The target is the PDZ domain of human caspase recruitment domain-containing protein 11.

Target sequence: QHTTLNGDSLTSQLTLLGGNARGSFVHSVKPGSLAEKAGLREGHQLLLLEGCIRGERQSVPLDTCTKEEAHWTIQRCSGPVTLHYKVNH

Starting antibody Fv, with VH and VL each numbered sequentially: VH: QVQLQQSGPRLVRPSQTLSLTCAISGDSINIPGETWSWIRQSPSRGLEWLGRTYLRFRWHNDYAVSVKSRITVNPDTSRNQFTLQLNSVTPEDTALYYCARDLGIPPLGTFAYWGQGTLVTVSS VL: QSALTQPASVSGSPGQSITISCTGTSSFKIRETYLTWYQQHPDKAPKVLLYYFNNRRSGVSSRFSGSKSGNTASLTISGLQAEDQADYHCSSLDSNRRAVFGGGTKLTVL

A model of the two together, with the target as the first chain:
Amino acid sequence: QHTTLNGDSLTSQLTLLGGNARGSFVHSVKPGSLAEKAGLREGHQLLLLEGCIRGERQSVPLDTCTKEEAHWTIQRCSGPVTLHYKVNH
Amino acid sequence: QVQLQQSGPRLVRPSQTLSLTCAISGDSINIPGETWSWIRQSPSRGLEWLGRTYLRFRWHNDYAVSVKSRITVNPDTSRNQFTLQLNSVTPEDTALYYCARDLGIPPLGTFAYWGQGTLVTVSS
Amino acid sequence: QSALTQPASVSGSPGQSITISCTGTSSFKIRETYLTWYQQHPDKAPKVLLYYFNNRRSGVSSRFSGSKSGNTASLTISGLQAEDQADYHCSSLDSNRRAVFGGGTKLTVL
């Protein structure tokens, strides 16, 4: 699954859990936020980010990075960001 | 746009330490997660990644297995630069040395920003 | 000796398409996420053409494309031009995120 939303301030709308080789998961989503409205929920595993980082369009795998690396990647995005994620049950 | 400017001696005697500096402009070395690498190129071995430094709560390093016993890569945050030290050099260390920054915050191995290169000769 | 094998040279005529291969050795698995292609002209640093095996870096011509089949990645240059004469390198990361480069391929445009 994937969703596209404005990347500015996205790190203030959600928190991450996990890291290293196990991937990054959404730990919490701020109620009423654009992230919640875009369909992001606790337990979603982040797989890939597509967006503009430092003025350059990039595709960044998030499933093999630490939660800090994922956080910094998202924090440094500007404009539209497409997040690809897997819903775990 | 980040720019990388290298400096250091071009001739080093065998058994001495090769030391190079990479000055960063247009961005700060203190950005957490960004990786700052040294890469060398020689006719016999082509391009060779040597190591990197990066900030993740504290400064860390990763080094190529082939040089890990002799290499140190250090940040110098007050001067916005990072350095390479390669100890006990031999003529096999003669190469064109580059500093570089990875495109990705998790390292992708995609070196999008390069210094101008410094040809270092190790000779008696 | 590199864990990524490239042909030493390839050649082509203007307007043709050429392909440069990059194969991991039996002990080195190429992962799409880390596969990068560089172009290097004489006396210049390498320039990223593609990363994530087929994502063109901003400003890179659509004549450059990438593919991967099994443990072999390929760079294809269509509509070959004289300015494409250069060295081409592939790279990847090992399981500890250390970078590895192929031996390089010299492209001659005839």
């Amino acid at each position: 699954q994937h969703t596209t939303l404005n990347g500015d301030s996205l790190t203030s709308q959600l928190t991450l859990l996990g890291g290293n080789a196990r991937g990054s998961f959404v730990h919490s989503v701020k109620p009423g936020s654009l992230a919640e409205k875009a369909g992001l929920r606790e337990g979603h595993q982040l797989l890939l980010l597509e967006g503009c980082i430092r003025g350059e369009r990039q595709s960044v795998p998030l499933d093999t990075c630490t939660k800090e690396e994922a956080h910094w990647t998202i924090q440094r995005c500007s404009g539209p960001v497409t997040l690809h994620y897997k819903v775990n049950h | 746009q980040v720019q990388l400017q290298q400096s250091g001696p071009r001739l080093v005697r065998p058994s001495q330490t090769l030391s190079l500096t990479c000055a960063i402009s247009g961005d700060s070395i203190n950005i957490p997660g960004e990786t700052w690498s040294w890469i060398r190129q020689s006719p016999s071995r082509g391009l060779e990644w040597l190591g990197r430094t990066y900030l993740r709560f504290r400064w860390h390093n990763d080094y190529a297995v082939s040089v890990k016993s002799r290499i140190t890569v250090n940040p110098d945050t007050s001067r916005n630069q990072f350095t390479l030290q390669l100890n006990s050099v031999t003529p096999e260390d003669t190469a064109l040395y580059y500093c570089a920054r990875d495109l990705g915050i998790p390292p992708l191995g995609t070196f999008a920003y390069w210094g101008q290169g410094t040809l270092v000769t190790v000779s008696s | 000796q590199s864990a990524l094998t490239q042909p030493a040279s390839v050649s082509g005529s203007p307007g043709q398409s050429i392909t440069i291969s990059c194969t991991g050795t039996s002990s080195f698995k190429i992962r799409e996420t880390y596969l990068t292609w560089y172009q290097q002209h004489p006396d210049k640093a390498p320039k990223v053409l593609l990363y994530y095996f087929n994502n063109r870096r901003s400003g890179v011509s659509s004549r450059f494309s990438g593919s991967k089949s099994g443990n072999t990645a390929s760079l294809t240059i269509s509509g070959l031009q004289a300015e494409d004469q250069a060295d081409y390198h592939c790279s990847s990361l090992d399981s500890n995120r250390r970078a590895v480069f192929g031996g390089g391929t010299k492209l001659t445009v005839l």

All structures and outcomes here come from computation, and none has been measured.

Q: What does VH P107R/L108W/Y113D do? In CDR-H3, Pro107 grazes target Glu69, Leu108 rests against target Pro61, and Tyr113 hydrogen-bonds to target Glu56.

A: Predicted affinity falls sharply, and no reliable bound pose emerges. Two bulkier residues may crowd the loop, while Asp113 would put an acid near the target's glutamate.

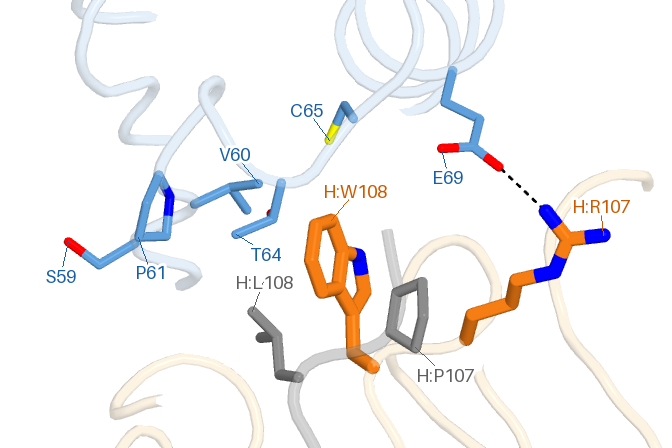
VH P107R/L108W near target Pro61 and Glu69, with old side chains gray, new ones orange and target residues blue. The close-ups each come from a single predicted structure, whose polar contacts are dashed; the discussion ignores those that don't recur across predictions.

Q: How does VH I31L/G33S with VL N55D fare? VH Ile31 and Gly33 brush target Arg76 and Trp72, respectively, and VL Asn55 hydrogen-bonds to target Ser59.

A: The modelled interface deteriorates badly, leaving the antibody's placement uncertain. Aspartate lacks asparagine's side-chain hydrogen-bond donor and adds negative charge, which might matter, though the VH mutations could also be responsible.

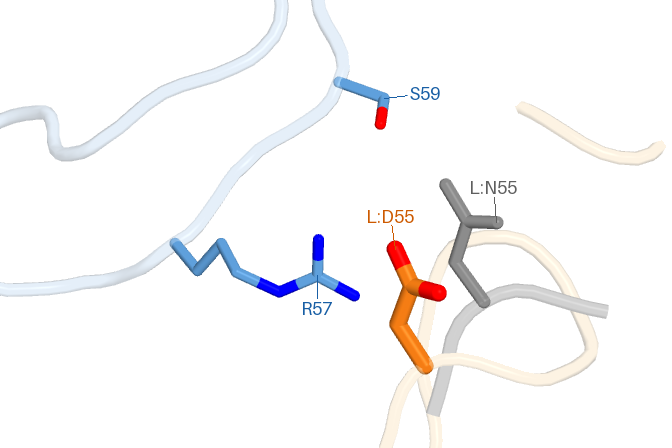
VL N55D beside target Arg57 and Ser59.

Q: What about VH P106F alone? This CDR-H3 proline sits against target Val60, Cys65 and Glu69.

A: Predicted affinity rises, and this variant becomes the working design. Phe106 keeps the same partners, and neighbouring VH Ile105 gains contact with target Ile53. The larger ring probably covers this partly nonpolar patch more fully.

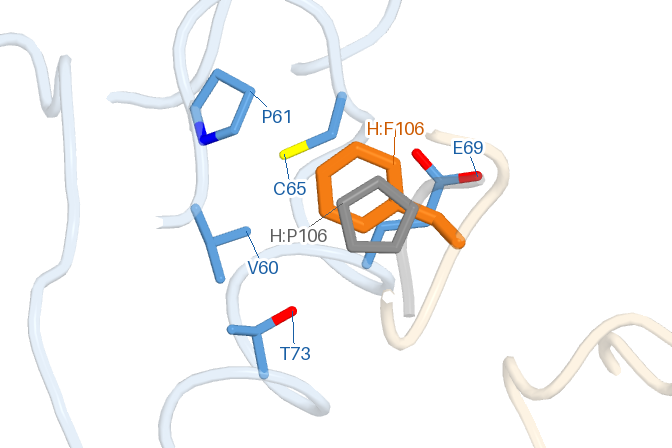
VH P106F among target Val60, Cys65 and Glu69.

Q: What follows from VL R57N? Arg57, in CDR-L2, lies against target Glu56 and forms a salt bridge with it.

A: Predicted affinity decreases greatly. Asn57 finds no lasting partner, and the pose shifts. VH Ile105 picks up target Gln58 and Val60, but other VH residues lose their packing against target Arg54, Glu68 and Trp72. The salt bridge likely helps orient the antibody, a job a short, neutral amide cannot take over.

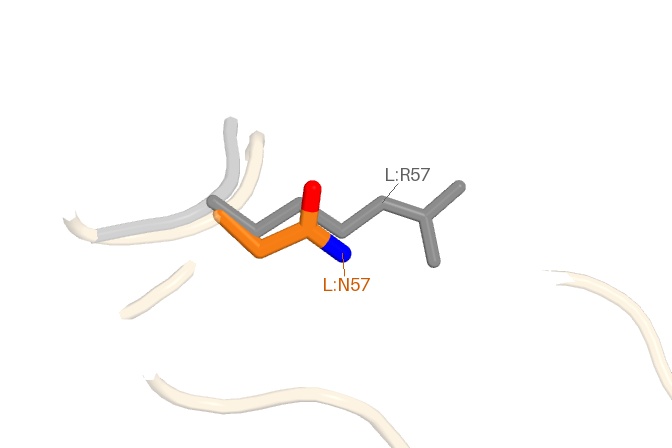
VL R57N, with the earlier binder overlaid on the variant's pose and no target residue near enough to draw.

Q: And VH R56W? In the working design, this CDR-H2 arginine leans on target Trp72 and Glu69, forming a salt bridge with the latter.

A: There is a steep fall in predicted affinity, with no dependable pose. Tryptophan offers plenty of surface but no charge, suggesting that this position needs arginine's flexible, positive reach toward the acids on the target helix.

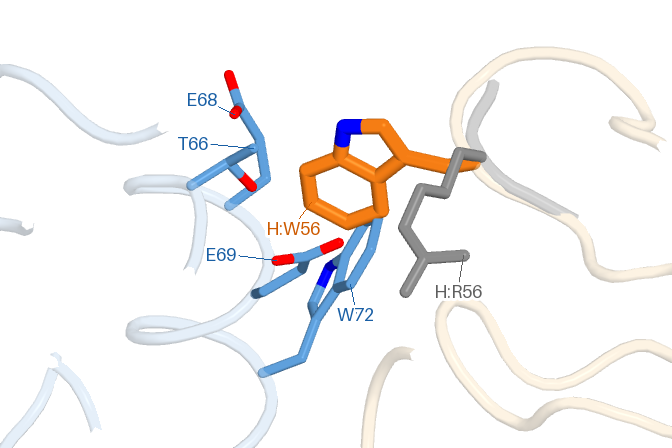
VH R56W overlaid on the earlier pose, near target Glu68, Glu69 and Trp72.

Q: What happens with VH G33T/R101G plus VL R97Q? VH Gly33 skims target Trp72, and VH Arg101 touches the like-charged target Arg54. VL Arg97, in CDR-L3, hydrogen-bonds to the backbone of target Thr64 and pairs with target Glu69.

A: The modelled interface deteriorates severely, and no clear binding mode remains. Any relief from separating two positive charges is apparently outweighed, perhaps by losing VL Arg97 or by altered loop flexibility.

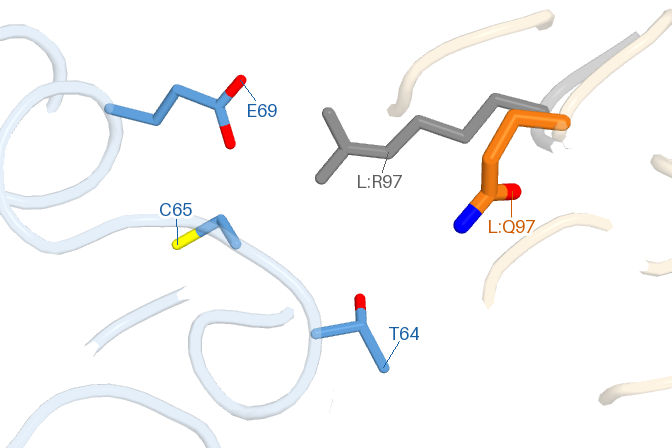
VL R97Q overlaid on the earlier pose, near target Thr64 and Glu69.

Q: Where does VH R101H with VL Y51R/Y52F lead? VH Arg101 adjoins target Arg54. VL Tyr51, a framework residue, hydrogen-bonds to the backbone of target Ser59, and VL Tyr52 contacts target Leu48.

A: Predicted affinity falls a long way, without a trustworthy complex to inspect. Replacing Tyr51 may remove a well-placed bond to the target strand, but its effect cannot be separated from the others.

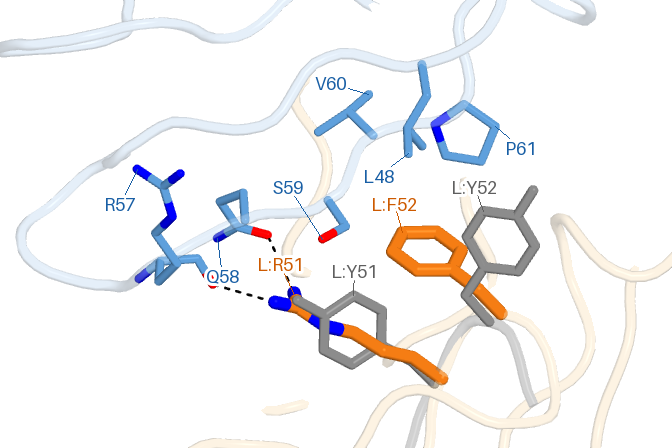
VL Y51R/Y52F near target Leu48, Ser59 and Pro61.

Q: How about VH L108Y with VL Y52W/R97M? VH Leu108 meets target Pro61, VL Tyr52 meets target Leu48, and VL Arg97 bonds to target Thr64 and Glu69.

A: A large decrease in predicted affinity follows, and the pose is unresolved. The bigger rings may not fit, and methionine cannot reproduce arginine's polar bonds.

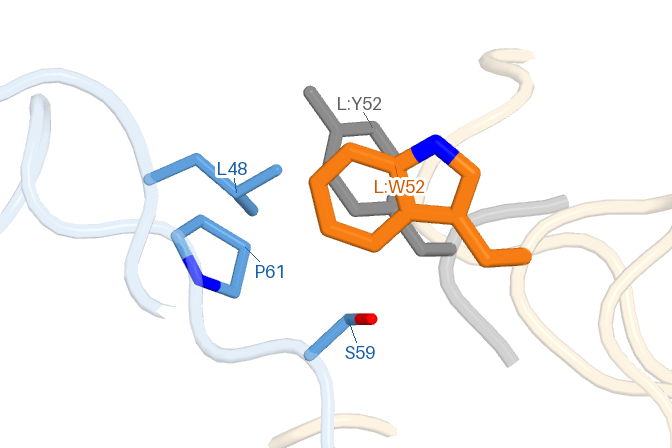
VL Y52W beside target Leu48, Ser59 and Pro61.

Q: What is the effect of VH P32W/P107K/L108I? Pro32, in CDR-H1, lies against target Trp72 and makes a backbone hydrogen bond to target Arg76. Pro107 has no consistent partner, and Leu108 touches target Pro61.

A: Predicted affinity decreases heavily, with no convincing docking. Proline restricts the backbone, so removing two could unsettle the loops, even where direct contact is scant.

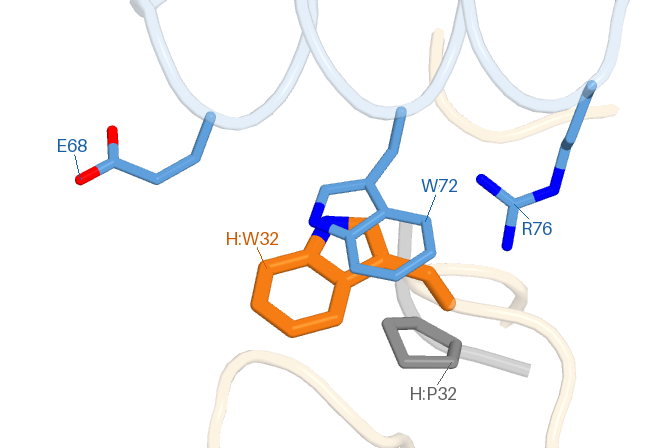
VH P32W near target Glu68, Trp72 and Arg76.

Q: What comes of VH L55W/D102T plus VL R97M? VH Leu55 and Asp102 lightly touch target Trp72 and Arg54, respectively, while VL Arg97 engages target Thr64 and Glu69.

A: The modelled interface deteriorates drastically, and the new contacts cannot be assigned. Arg97 is a recurring suspect, but added bulk or the loss of an acid near target Arg54 could matter as much.

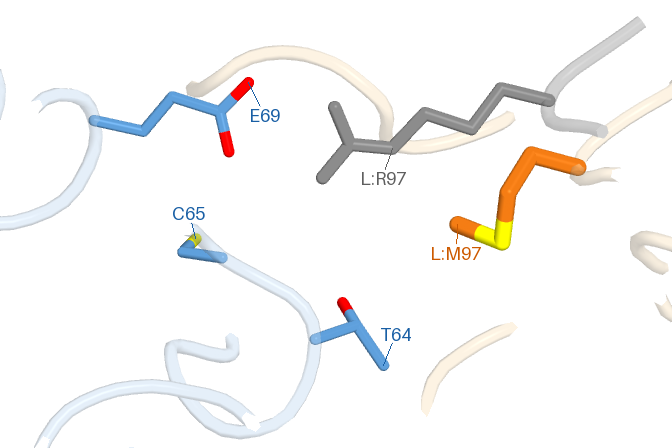
VL R97M near target Thr64, Cys65 and Glu69.

Q: What does VH E34D/I105P with VL N55R do? VH Glu34 forms salt bridges with target Arg54 and Arg76. VH Ile105 contacts target Ile53, Trp72, Thr73 and Arg76, and VL Asn55 hydrogen-bonds to target Ser59.

A: Predicted affinity increases, and all three mutations join the working design. Asp34 keeps both bridges, Pro105 settles against target Val60 and Thr73, and Arg55 retains the serine bond while adding a salt bridge to target Glu50. VL Tyr52 also gains target Pro61, although VH Arg101 and Leu103 lose contacts with target Arg54. The added charge pair and a stiffer CDR-H3 are plausible contributors, but neither is tested alone.

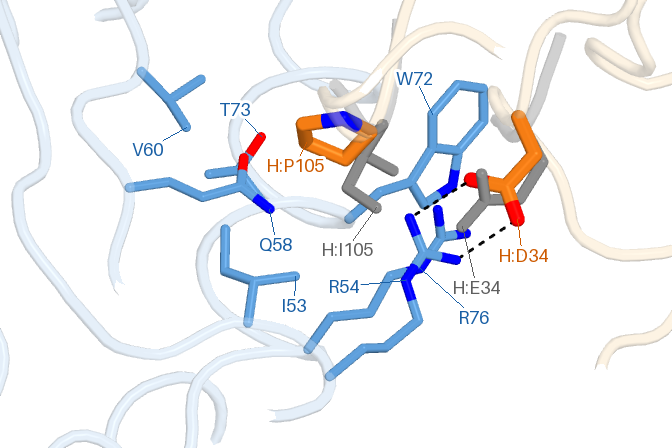
VH E34D/I105P among target Arg54, Val60, Thr73 and Arg76.

Q: How does VH P107K behave by itself? Pro107 makes only glancing contact with target Glu69.

A: Predicted affinity falls steeply. Lys107 hydrogen-bonds to the backbone of target Ser59, and VH Pro105 gains target Ile53, but VH Phe106 trades target Val60 and Cys65 for Trp72. Pro107 probably shapes the loop so that the phenylalanine sits well, which seems worth more than a new hydrogen bond.

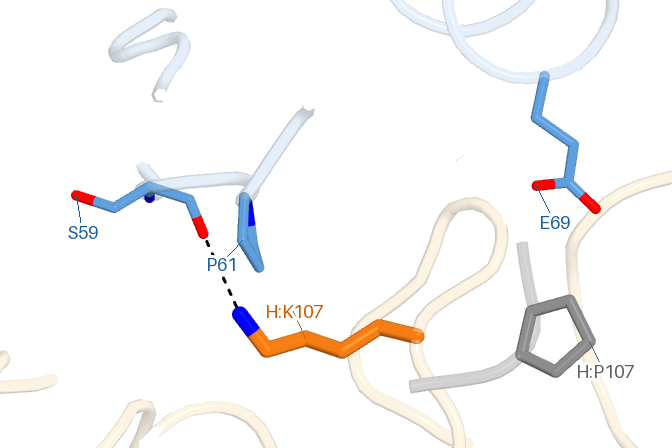
VH P107K near target Ser59, Pro61 and Glu69.

Q: What about VH D34L/G104Q/P107I? Asp34 pairs with target Arg54 and Arg76, Gly104 grazes target Arg54 and Gln58, and Pro107 brushes target Glu69.

A: The modelled interface deteriorates greatly, leaving no credible pose. Leucine cannot form salt bridges, and replacing Pro107 may again disturb the loop.

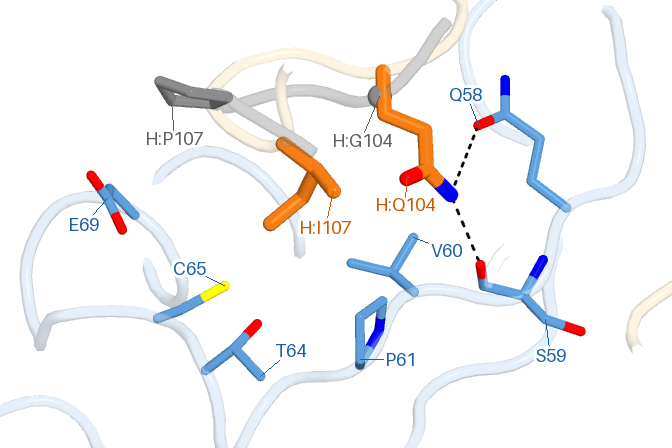
VH G104Q/P107I near target Gln58, Val60 and Glu69.

Q: And VH D34Q/G104D with VL R97K? VH Asp34 bridges target Arg54 and Arg76, VH Gly104 skims target Arg54 and Gln58, and VL Arg97 pairs with target Glu69.

A: Predicted affinity decreases sharply. Asp104 gains a salt bridge to target Arg54, but Gln34 hardly reaches that residue and Lys97 has no stable partner. VL Arg57 and Ser58 also lose their packing against target Glu56. An acid's exact placement seems to matter, though the VL mutation clouds that reading.

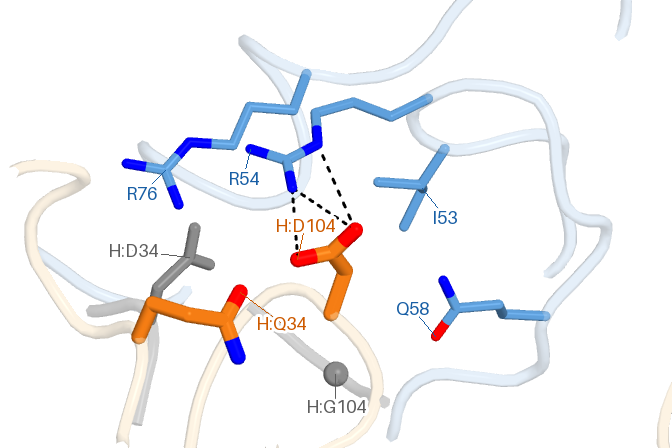
VH D34Q/G104D beside target Arg54, Gln58 and Arg76.

Q: What happens with VH P32V/L103N plus VL R97H? VH Pro32 contacts target Trp72 and Arg76, VH Leu103 holds target Gln58 through packing and a backbone hydrogen bond, and VL Arg97 pairs with target Glu69.

A: The result is a large fall in predicted affinity and an uncertain pose. Losing proline's rigidity, leucine's nonpolar surface or arginine's reach could each contribute.

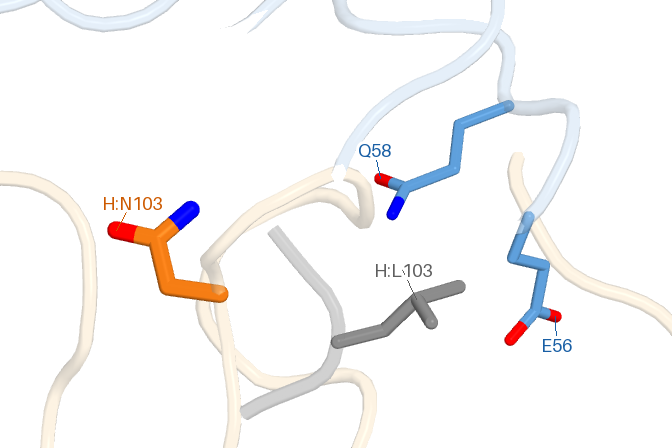
VH L103N overlaid on the earlier pose, near target Glu56 and Gln58.

Q: What does VH L108I do alone? Leu108 rests against target Pro61.

A: Predicted affinity is essentially unchanged, and the working design keeps leucine. Ile108 makes no persistent contact, VH Phe106 loses target Val60, and VL Arg97 approaches target Arg22. These changes don't explain the even result, but it suggests that leucine's contact is dispensable.

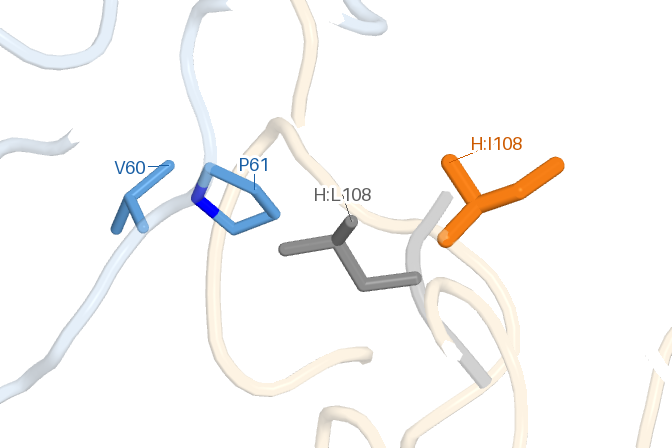
VH L108I beside target Val60 and Pro61.

Q: How does VH I31H/L103H/G104R fare? Ile31 brushes target Arg54 and Arg76, Leu103 holds target Gln58, and Gly104 lightly touches target Arg54 and Gln58.

A: Predicted affinity decreases severely, with no well-defined complex. Another arginine near target Arg54 could bring both repulsion and crowding, although the histidines may share the blame.

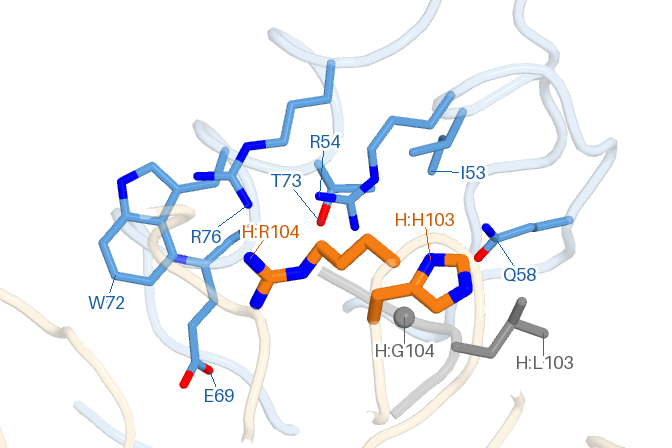
VH L103H/G104R overlaid on the earlier pose, near target Arg54, Gln58 and Arg76.

Q: What comes of VH T35A/G104T/L108S? Thr35 has no regular target partner, Gly104 grazes target Arg54 and Gln58, and Leu108 touches target Pro61.

A: The modelled interface improves, and the working design takes all three mutations. Thr104 meets target Val60, while Ala35 and Ser108 make no lasting contact. VL Thr33 gains target Thr64, and VL Arg97 gives up its bridge to target Glu69 and lies against the like-charged target Arg22. Threonine may fill space that glycine leaves empty, but the credit cannot be divided.

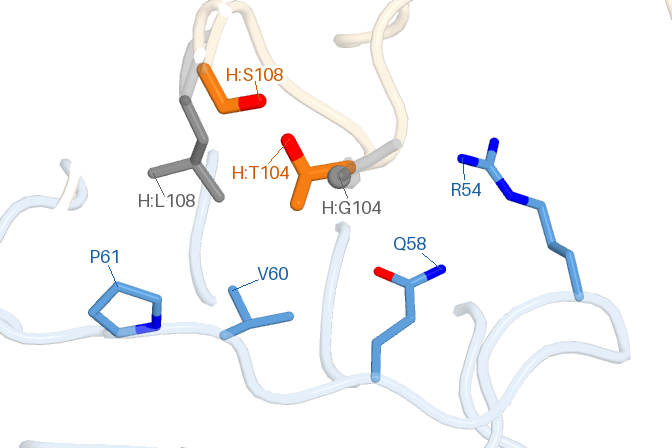
VH G104T/L108S near target Gln58, Val60 and Pro61.

The best design overall carries VH E34D/T35A/G104T/I105P/P106F/L108S and VL N55R. Its interface is confidently modelled, and its predicted affinity is far above that of the start.

Final sequence: VH: QVQLQQSGPRLVRPSQTLSLTCAISGDSINIPGDAWSWIRQSPSRGLEWLGRTYLRFRWHNDYAVSVKSRITVNPDTSRNQFTLQLNSVTPEDTALYYCARDLTPFPSGTFAYWGQGTLVTVSS VL: QSALTQPASVSGSPGQSITISCTGTSSFKIRETYLTWYQQHPDKAPKVLLYYFNRRRSGVSSRFSGSKSGNTASLTISGLQAEDQADYHCSSLDSNRRAVFGGGTKLTVL

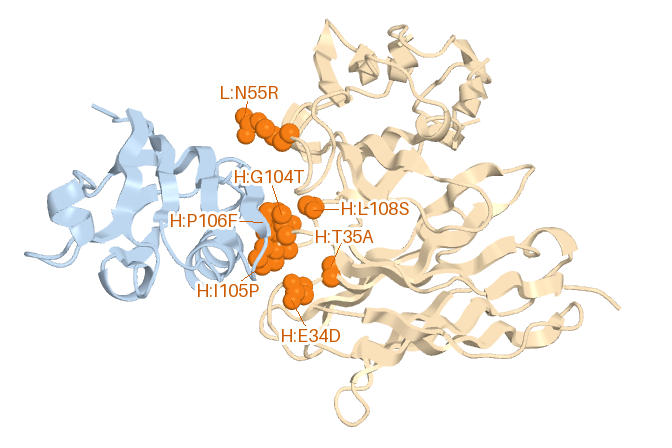
The final complex, with the target pale blue, the binder pale orange and side chains that differ from the start as orange spheres.

For this target, the predictions favor a CDR-H3 that packs across the strand around target Val60 and the helix bearing target Glu69 and Trp72. Phenylalanine at VH 106 is the only gain traced to a single mutation, and VH Pro107 appears to position it. Alongside, VH Leu103, Thr104 and Pro105 supply compact, largely nonpolar contacts, and VH Pro32 covers target Trp72. VH 108 can be small.

Around that core, the predictions favor well-placed charges: an acid at VH 34 facing target Arg54, arginine at VH 56 facing target Glu68 or Glu69, and arginine at VL 57 facing target Glu56. VL Tyr51 and Arg55 hydrogen-bond to target Ser59, and VH Tyr113 to target Glu56. The bridge from VL Arg55 to target Glu50 does not persist in the final model. VL Arg97 is prudent to keep, since every variant replacing it fares poorly, yet it is never changed alone and its salt bridge appears expendable.

The clearest things to avoid are giving up VH Arg56, VL Arg57 or VH Pro107. With less certainty, because those mutations come in groups, the predictions also disfavor a neutral residue at VH 34, long or charged side chains at VH 104, and large aromatics at VH 108.